# Nanobody variants against a bacterial DUF177 protein

A tryptophan on a β-strand marked the site studied here on a bacterial DUF177 domain-containing protein. Other aromatic residues and an arginine accompanied it in the strands, and nearby loops supplied glutamates and a proline. All structures and binding outcomes were computed, with no affinity measurements behind them.

Target sequence: MKAYRLDLNDVVQHPGRRVEYPIEIWLEREEAPPLAEPVQGVLIAESGGRILRIAGEFRTVVWLECGRCLTFYRLPIEFRIQEEFPLVGTPAGLNPQGYAEVEDRDSFPVFEGNGLYADELLRQYVILNLPIAPVCQPECKGLCPRCGKNLNEGSCSCPPRAGHPAFEALARVWYGENDDEHNGR

Starting nanobody: QVQLVETGGGLVQPGGSLRLSCTASGFTIREHFMHWVRQAPGKGLEWLSGIVAYSPYTMYADSVKGRFTISRDNAKNTLYLQMNSLQPDDTAVYFCAKDSNAGVAISFDYWGQGTQVTVSS

Predicted starting complex, target first:
Amino acid sequence: MKAYRLDLNDVVQHPGRRVEYPIEIWLEREEAPPLAEPVQGVLIAESGGRILRIAGEFRTVVWLECGRCLTFYRLPIEFRIQEEFPLVGTPAGLNPQGYAEVEDRDSFPVFEGNGLYADELLRQYVILNLPIAPVCQPECKGLCPRCGKNLNEGSCSCPPRAGHPAFEALARVWYGENDDEHNGR
Amino acid sequence: QVQLVETGGGLVQPGGSLRLSCTASGFTIREHFMHWVRQAPGKGLEWLSGIVAYSPYTMYADSVKGRFTISRDNAKNTLYLQMNSLQPDDTAVYFCAKDSNAGVAISFDYWGQGTQVTVSS
């Protein structure tokens, strides 16, 4: 089976040509984020002769572990791709003896010749759009620091902290095991 | 008609191992997030593990992480749970479940009849 490789040679050799590729793919690689839905969108490729432009708007849903209560939850993600790749050589559409190719693959290795690995491009963009500190909901109460009970599912019988037994407004309080150590080490 | 049939339960001594199987019919397990859950006597359902659609990505509850391993065989349309280092508090009915693919949290639309696992001396 071809991994989601798009042959863009026709676009690369014919400046002014614009091609749309409907996308609905699962990212099945082990390094891919765990998807709850396929990545969907339309990938647009066009060349001006010196630059190949890859663009599109995409959406998916990913599975994440909440950093506060450790439950797994679904997060919708939307992102926009706007990438430009320099071309080397003269497009065959401008000079029949010419041939143009995508440059600069080593720093962003999604091309093999004029073929685009769309699955790798999308994998990288999904990863870039993951939250740094995932939480299942803004009001997540987290875990009891003493017994590990998920406080969104009810209270625990552990003694409350001195002076402030029920901090409901800010997750910082429930990260209390790290409040004195944030600048430590 | 969607069906899930768990097998492989039984009586085992503490520290022992069991492998549970769940054969699916009426749907293709590769296409869905699949789960193992259990219910101990007198307690509610406890989510244990899941395996993501189309992907080898697996997830585990902290209580079983390192001891249990979820896997699937797409050719046999079968889900597995390898359980090692079993303890008496692992005694429960074990169910495989199909994810509902709805909402934010994990939820199920189909599950099997379950298989009993008893861990005792």

Numbering ran sequentially along each chain, without an antibody scheme. In the starting model, the binder's CDR2 lay against target W26, E28, E30 and P34, while CDR3 hydrogen-bonded to target R74. Residues from all three CDRs met the strand tryptophan, W63. Each round tested one swap in the incumbent, the best binder so far.

## 1. V to Y at position 52

This CDR2 variant was predicted to bind far more weakly and was dropped. Valine had rested against target P34, whereas the tyrosine variant could not be placed reliably. The ring was probably too large for the space beside that loop.

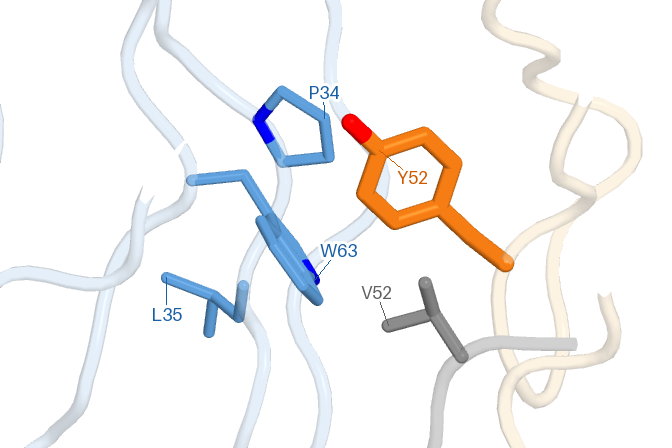
V to Y at position 52, with the old side chain in gray, the new one in orange, and target P34, L35 and W63 in blue. Only one of the repeated predictions is pictured each time, with dashes for its possible hydrogen bonds; some don't hold up in repeat predictions, and the text doesn't count them.

## 2. V to P at position 104

The modelled interface improved with this CDR3 swap, and the variant became the incumbent. Proline gave up valine's contact with target Y73 but kept the backbone-to-backbone hydrogen bond with target R74. Its ring restricts backbone motion and may have held the loop in a shape suited to that bond.

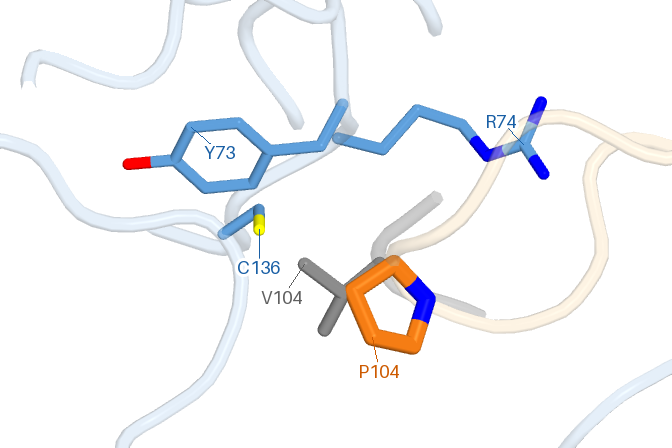
V to P at position 104 near target Y73, R74 and C136, with the old binder overlaid on the new pose.

## 3. A to G at position 53

The predicted effect of this CDR2 swap was strongly negative, so alanine stayed. Its methyl group had met target W26, and without it no dependable pose emerged. Glycine may have both removed a small hydrophobic contact and loosened the loop.

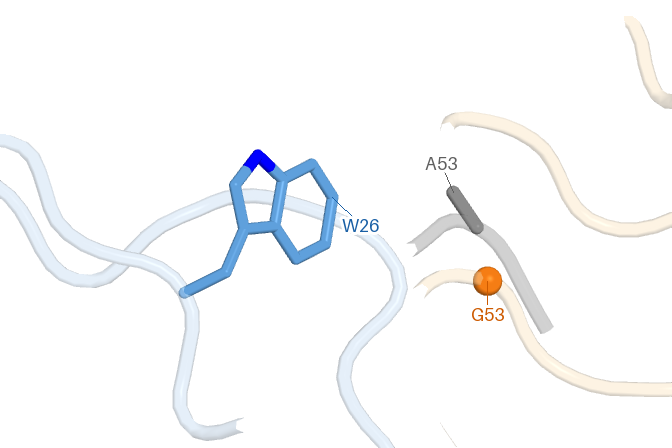
A to G at position 53 beside target W26.

## 4. S to D at position 100

This CDR3 swap was expected to hurt badly and was rejected. Serine had only grazed target R74. Although aspartate can pair with arginine, the model found no convincing placement for the variant, and the contacts did not explain why.

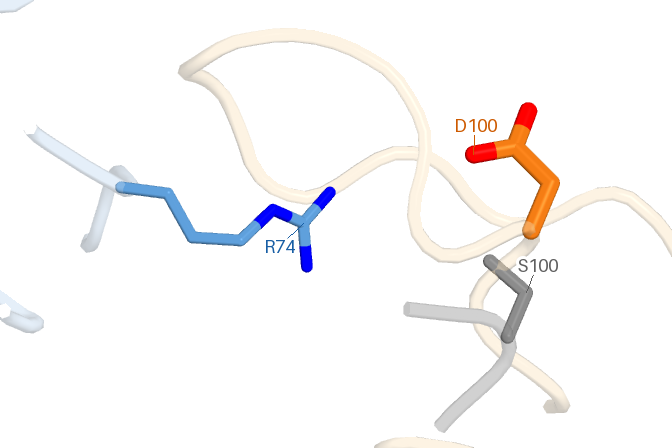
S to D at position 100 beside target R74.

## 5. A to H at position 105

Histidine at this CDR3 position was predicted to stabilize the complex and was carried forward. Alanine had hydrogen-bonded to target R74 through its backbone. Histidine instead bonded to the backbone of target F72 and leaned on target C136. These contacts apparently outweighed the loss of a salt bridge between binder D99 and target R74.

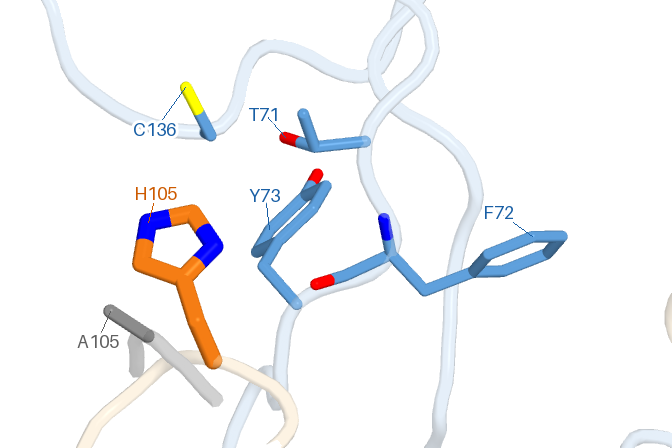
A to H at position 105 near target T71, F72, Y73 and C136.

## 6. D to G at position 99

The modelled interface deteriorated with this CDR3 swap, leaving the incumbent in place. Aspartate had only brushed target W63 at this stage, yet with glycine the pose moved and the position made no consistent contact. Aspartate may have supported the loop's shape.

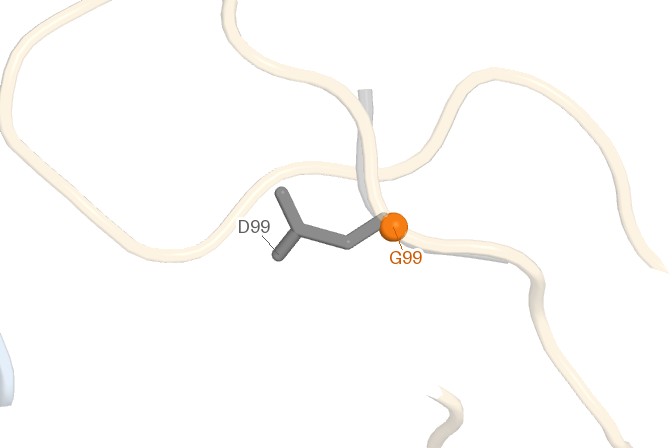
D to G at position 99, with the old binder overlaid on the new pose.

## 7. S to W at position 55

This CDR2 swap was predicted to destabilize the complex severely and was discarded. Serine had sat at the edge of contact with target L27, E28 and R29. With tryptophan the binder's placement became uncertain, possibly because the indole crowded that loop.

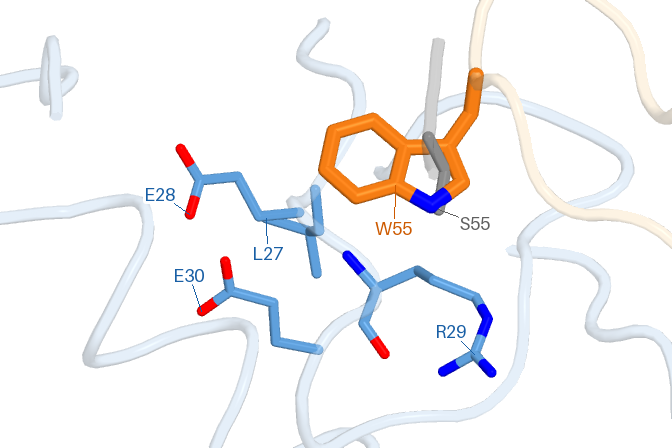
S to W at position 55 near target L27, E28, R29 and E30.

## 8. V to W at position 52

The variant was predicted to bind much more weakly, and valine remained. In place of valine's contact with target P34, tryptophan left no trustworthy pose. Together with the tyrosine result, this suggested little room for an aromatic ring at this point in CDR2.

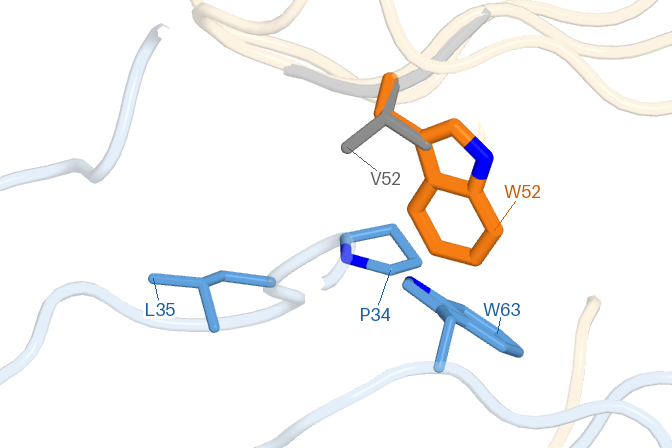
V to W at position 52 near target P34, L35 and W63, with the variant overlaid on the earlier pose.

## 9. A to W at position 53

This swap was expected to hurt and was not kept. Tryptophan pressed against target W26, which alanine only skimmed in the incumbent, but the binder shifted. Binder F33 and Y54 gained contacts with target A36 and L35, respectively. Meanwhile, binder R30 lost its salt bridge to target E28, binder M59 left target P34, and binder H105 lost its bond to target F72. Better local packing thus seemed to cost more elsewhere than it returned.

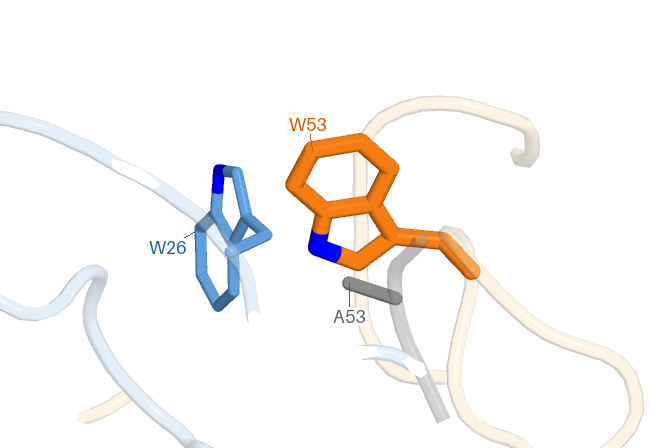
A to W at position 53 beside target W26.

## 10. N to L at position 101

The predicted effect of this CDR3 swap was negative, so asparagine was retained. Leucine preserved the backbone hydrogen bond to target R74 and added packing against it, so the contacts did not account for the decline. A smaller, polar side chain may have suited the position better.

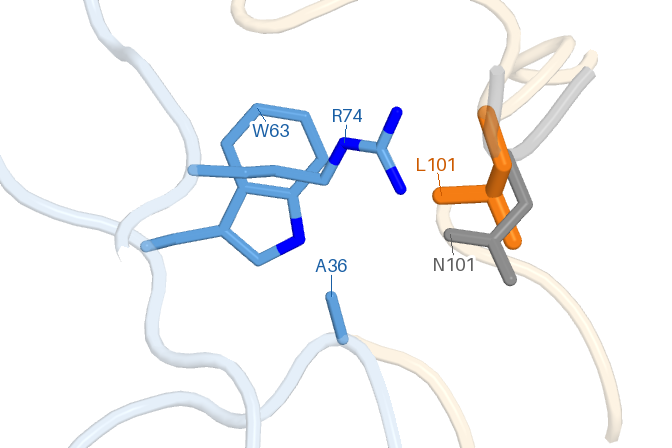
N to L at position 101 near target A36, W63 and R74.

## 11. V to N at position 52

The modelled interface deteriorated sharply, and the incumbent stood. Asparagine traded valine's packing against target P34 for a hydrogen bond to the backbone of target L35, and the pose changed. Binder D99 and H105 regained their links to target R74, but binder R30 and Y54 lost target E28, and binder P56 lost target E30. With the aromatic results, this implied that the position needed to be both compact and nonpolar.

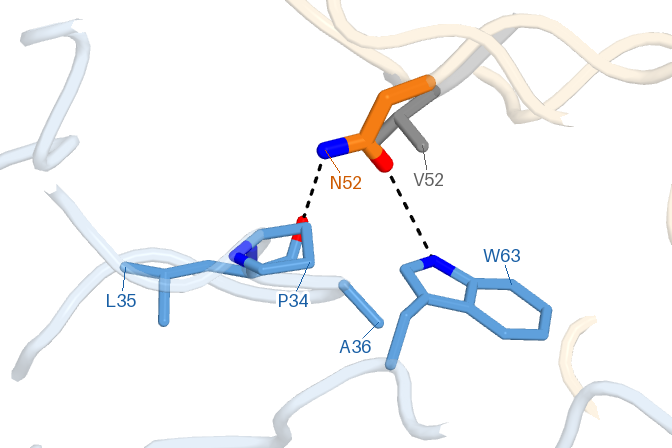
V to N at position 52 near target P34, L35, A36 and W63, with the old binder overlaid on the new pose.

## 12. F to D at position 33

This CDR1 swap was predicted to destabilize the complex greatly and was rejected. Aspartate kept phenylalanine's contact with target W63 and added a salt bridge to target R74. In the shifted pose, binder V52 reached target W63, and binder D99 and H105 engaged target R74. Binder M59 lost target P34, and binder H105 lost its bond to target F72. Partly burying a charge against the tryptophan may have cost more than the salt bridges repaid.

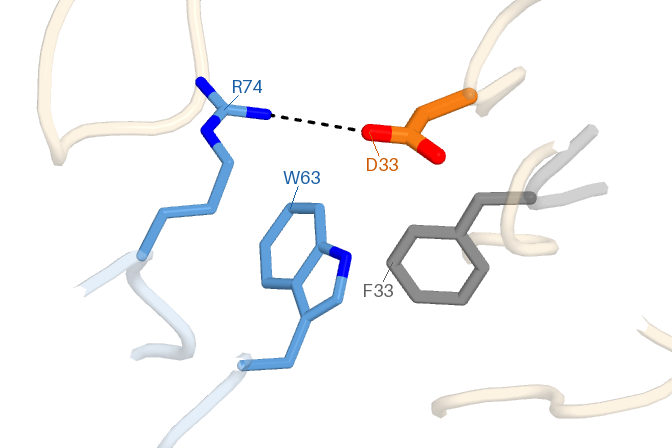
F to D at position 33 near target W63 and R74.

## 13. R to D at position 30

This charge reversal in CDR1 was expected to hurt severely, so arginine stayed. It had formed a salt bridge with target E28, and the aspartate variant had no well-defined pose. Repulsion from the target's acidic loop was a likely cause.

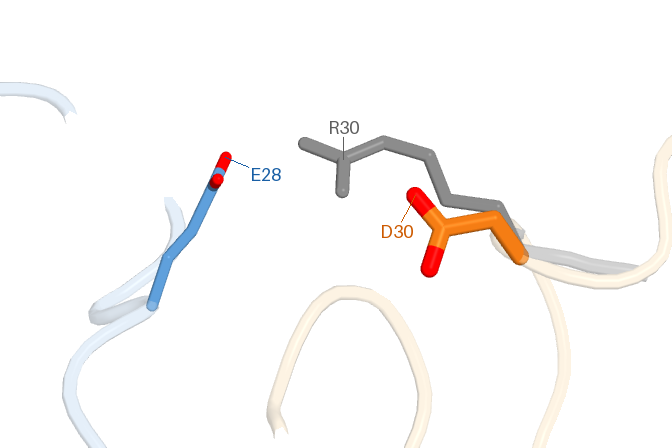
R to D at position 30 beside target E28, with the variant overlaid on the earlier pose.

## 14. F to A at position 33

The variant was predicted to bind more tightly and became the incumbent. Like phenylalanine, alanine contacted target W63, and binder V52 now did too. Binder D99 recovered its salt bridge to target R74, binder H105 exchanged its bond to target F72 for one to R74, and binder M59 left target P34.

The same changes had accompanied aspartate at this position, so they alone could not explain the gain. Alanine plausibly let neighbouring residues close in without placing a charge against the indole.

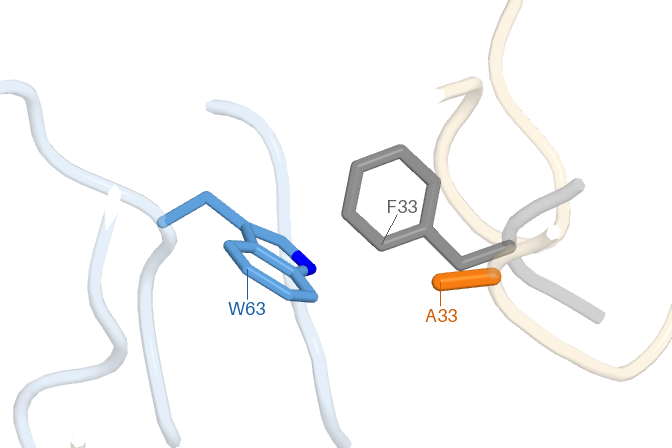
F to A at position 33 beside target W63.

## 15. M to V at position 59

This CDR2 swap had a large negative predicted effect and was dropped. Methionine had spanned target W63 and F72, whereas valine reached only F72. The binder also moved, and its framework residue W47 lost target F72. The short, branched side chain seemed unable to bridge the two rings.

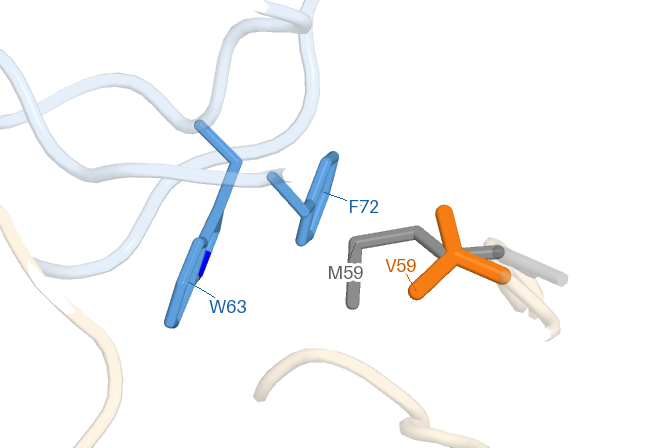
M to V at position 59 near target W63 and F72.

## 16. N to Y at position 101

The modelled interface deteriorated, and the incumbent was kept. Asparagine now lay in only faint contact with target A36, E37 and R74, while tyrosine settled against A36. As with leucine, added packing from a larger residue brought no benefit, for reasons the contacts left unclear.

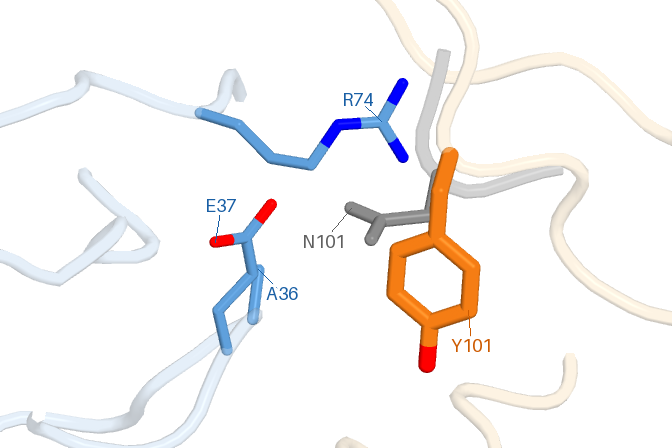
N to Y at position 101 near target A36, E37 and R74.

## 17. M to N at position 59

This variant was predicted to bind far more weakly, so methionine remained. Like valine, asparagine kept the contact with target F72 and lost the one with target W63. The similar results for a polar and a nonpolar replacement suggested that methionine's length mattered.

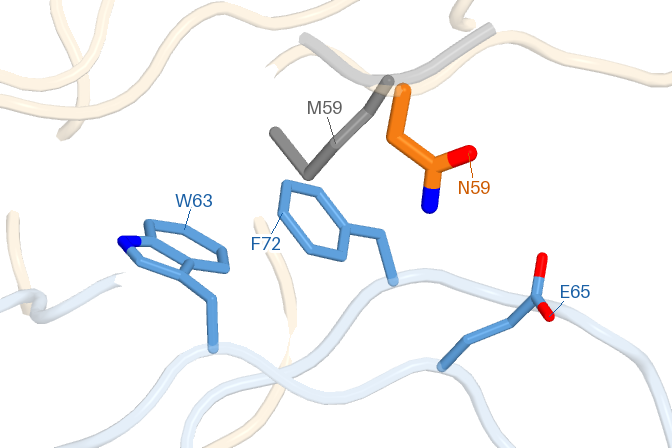
M to N at position 59 near target W63, E65 and F72.

## The resulting design and the site's preferences

The best design came from round 14 and carried three swaps: V to P at position 104, A to H at position 105, and F to A at position 33. It was predicted to bind far more tightly than the start, although its interface was modelled with only moderate confidence.

Final nanobody: QVQLVETGGGLVQPGGSLRLSCTASGFTIREHAMHWVRQAPGKGLEWLSGIVAYSPYTMYADSVKGRFTISRDNAKNTLYLQMNSLQPDDTAVYFCAKDSNAGPHISFDYWGQGTQVTVSS

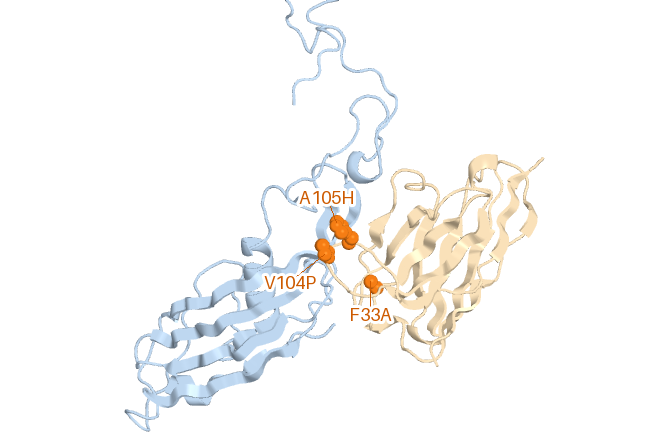
The final complex, with the target in pale blue, the binder in pale orange, and side chains that differ from the start as orange spheres.

The predictions favored nonpolar cover for target W63 and F72. On the binder, a long, flexible M59 spanned both rings, and a small, uncharged A33 sat against the tryptophan. Binder W47 and I106 joined this patch but were not varied. Against the target's loops, the models preferred a positive residue at binder position 30 for target E28, a compact hydrophobic one at 52 for target P34, and alanine at 53 for target W26. Target R74 was held by binder D99 and the CDR3 backbone from positions 102 to 105, with proline favored at 104 and histidine at 105.

On the binder, the predictions disfavored large aromatic residues at 52, 53 and 55, asparagine at 52, glycine at 53 or 99, shorter side chains at 59, and bulkier ones at 101. They also disfavored aspartate at 30, 33 and 100, even where it lay near target R74.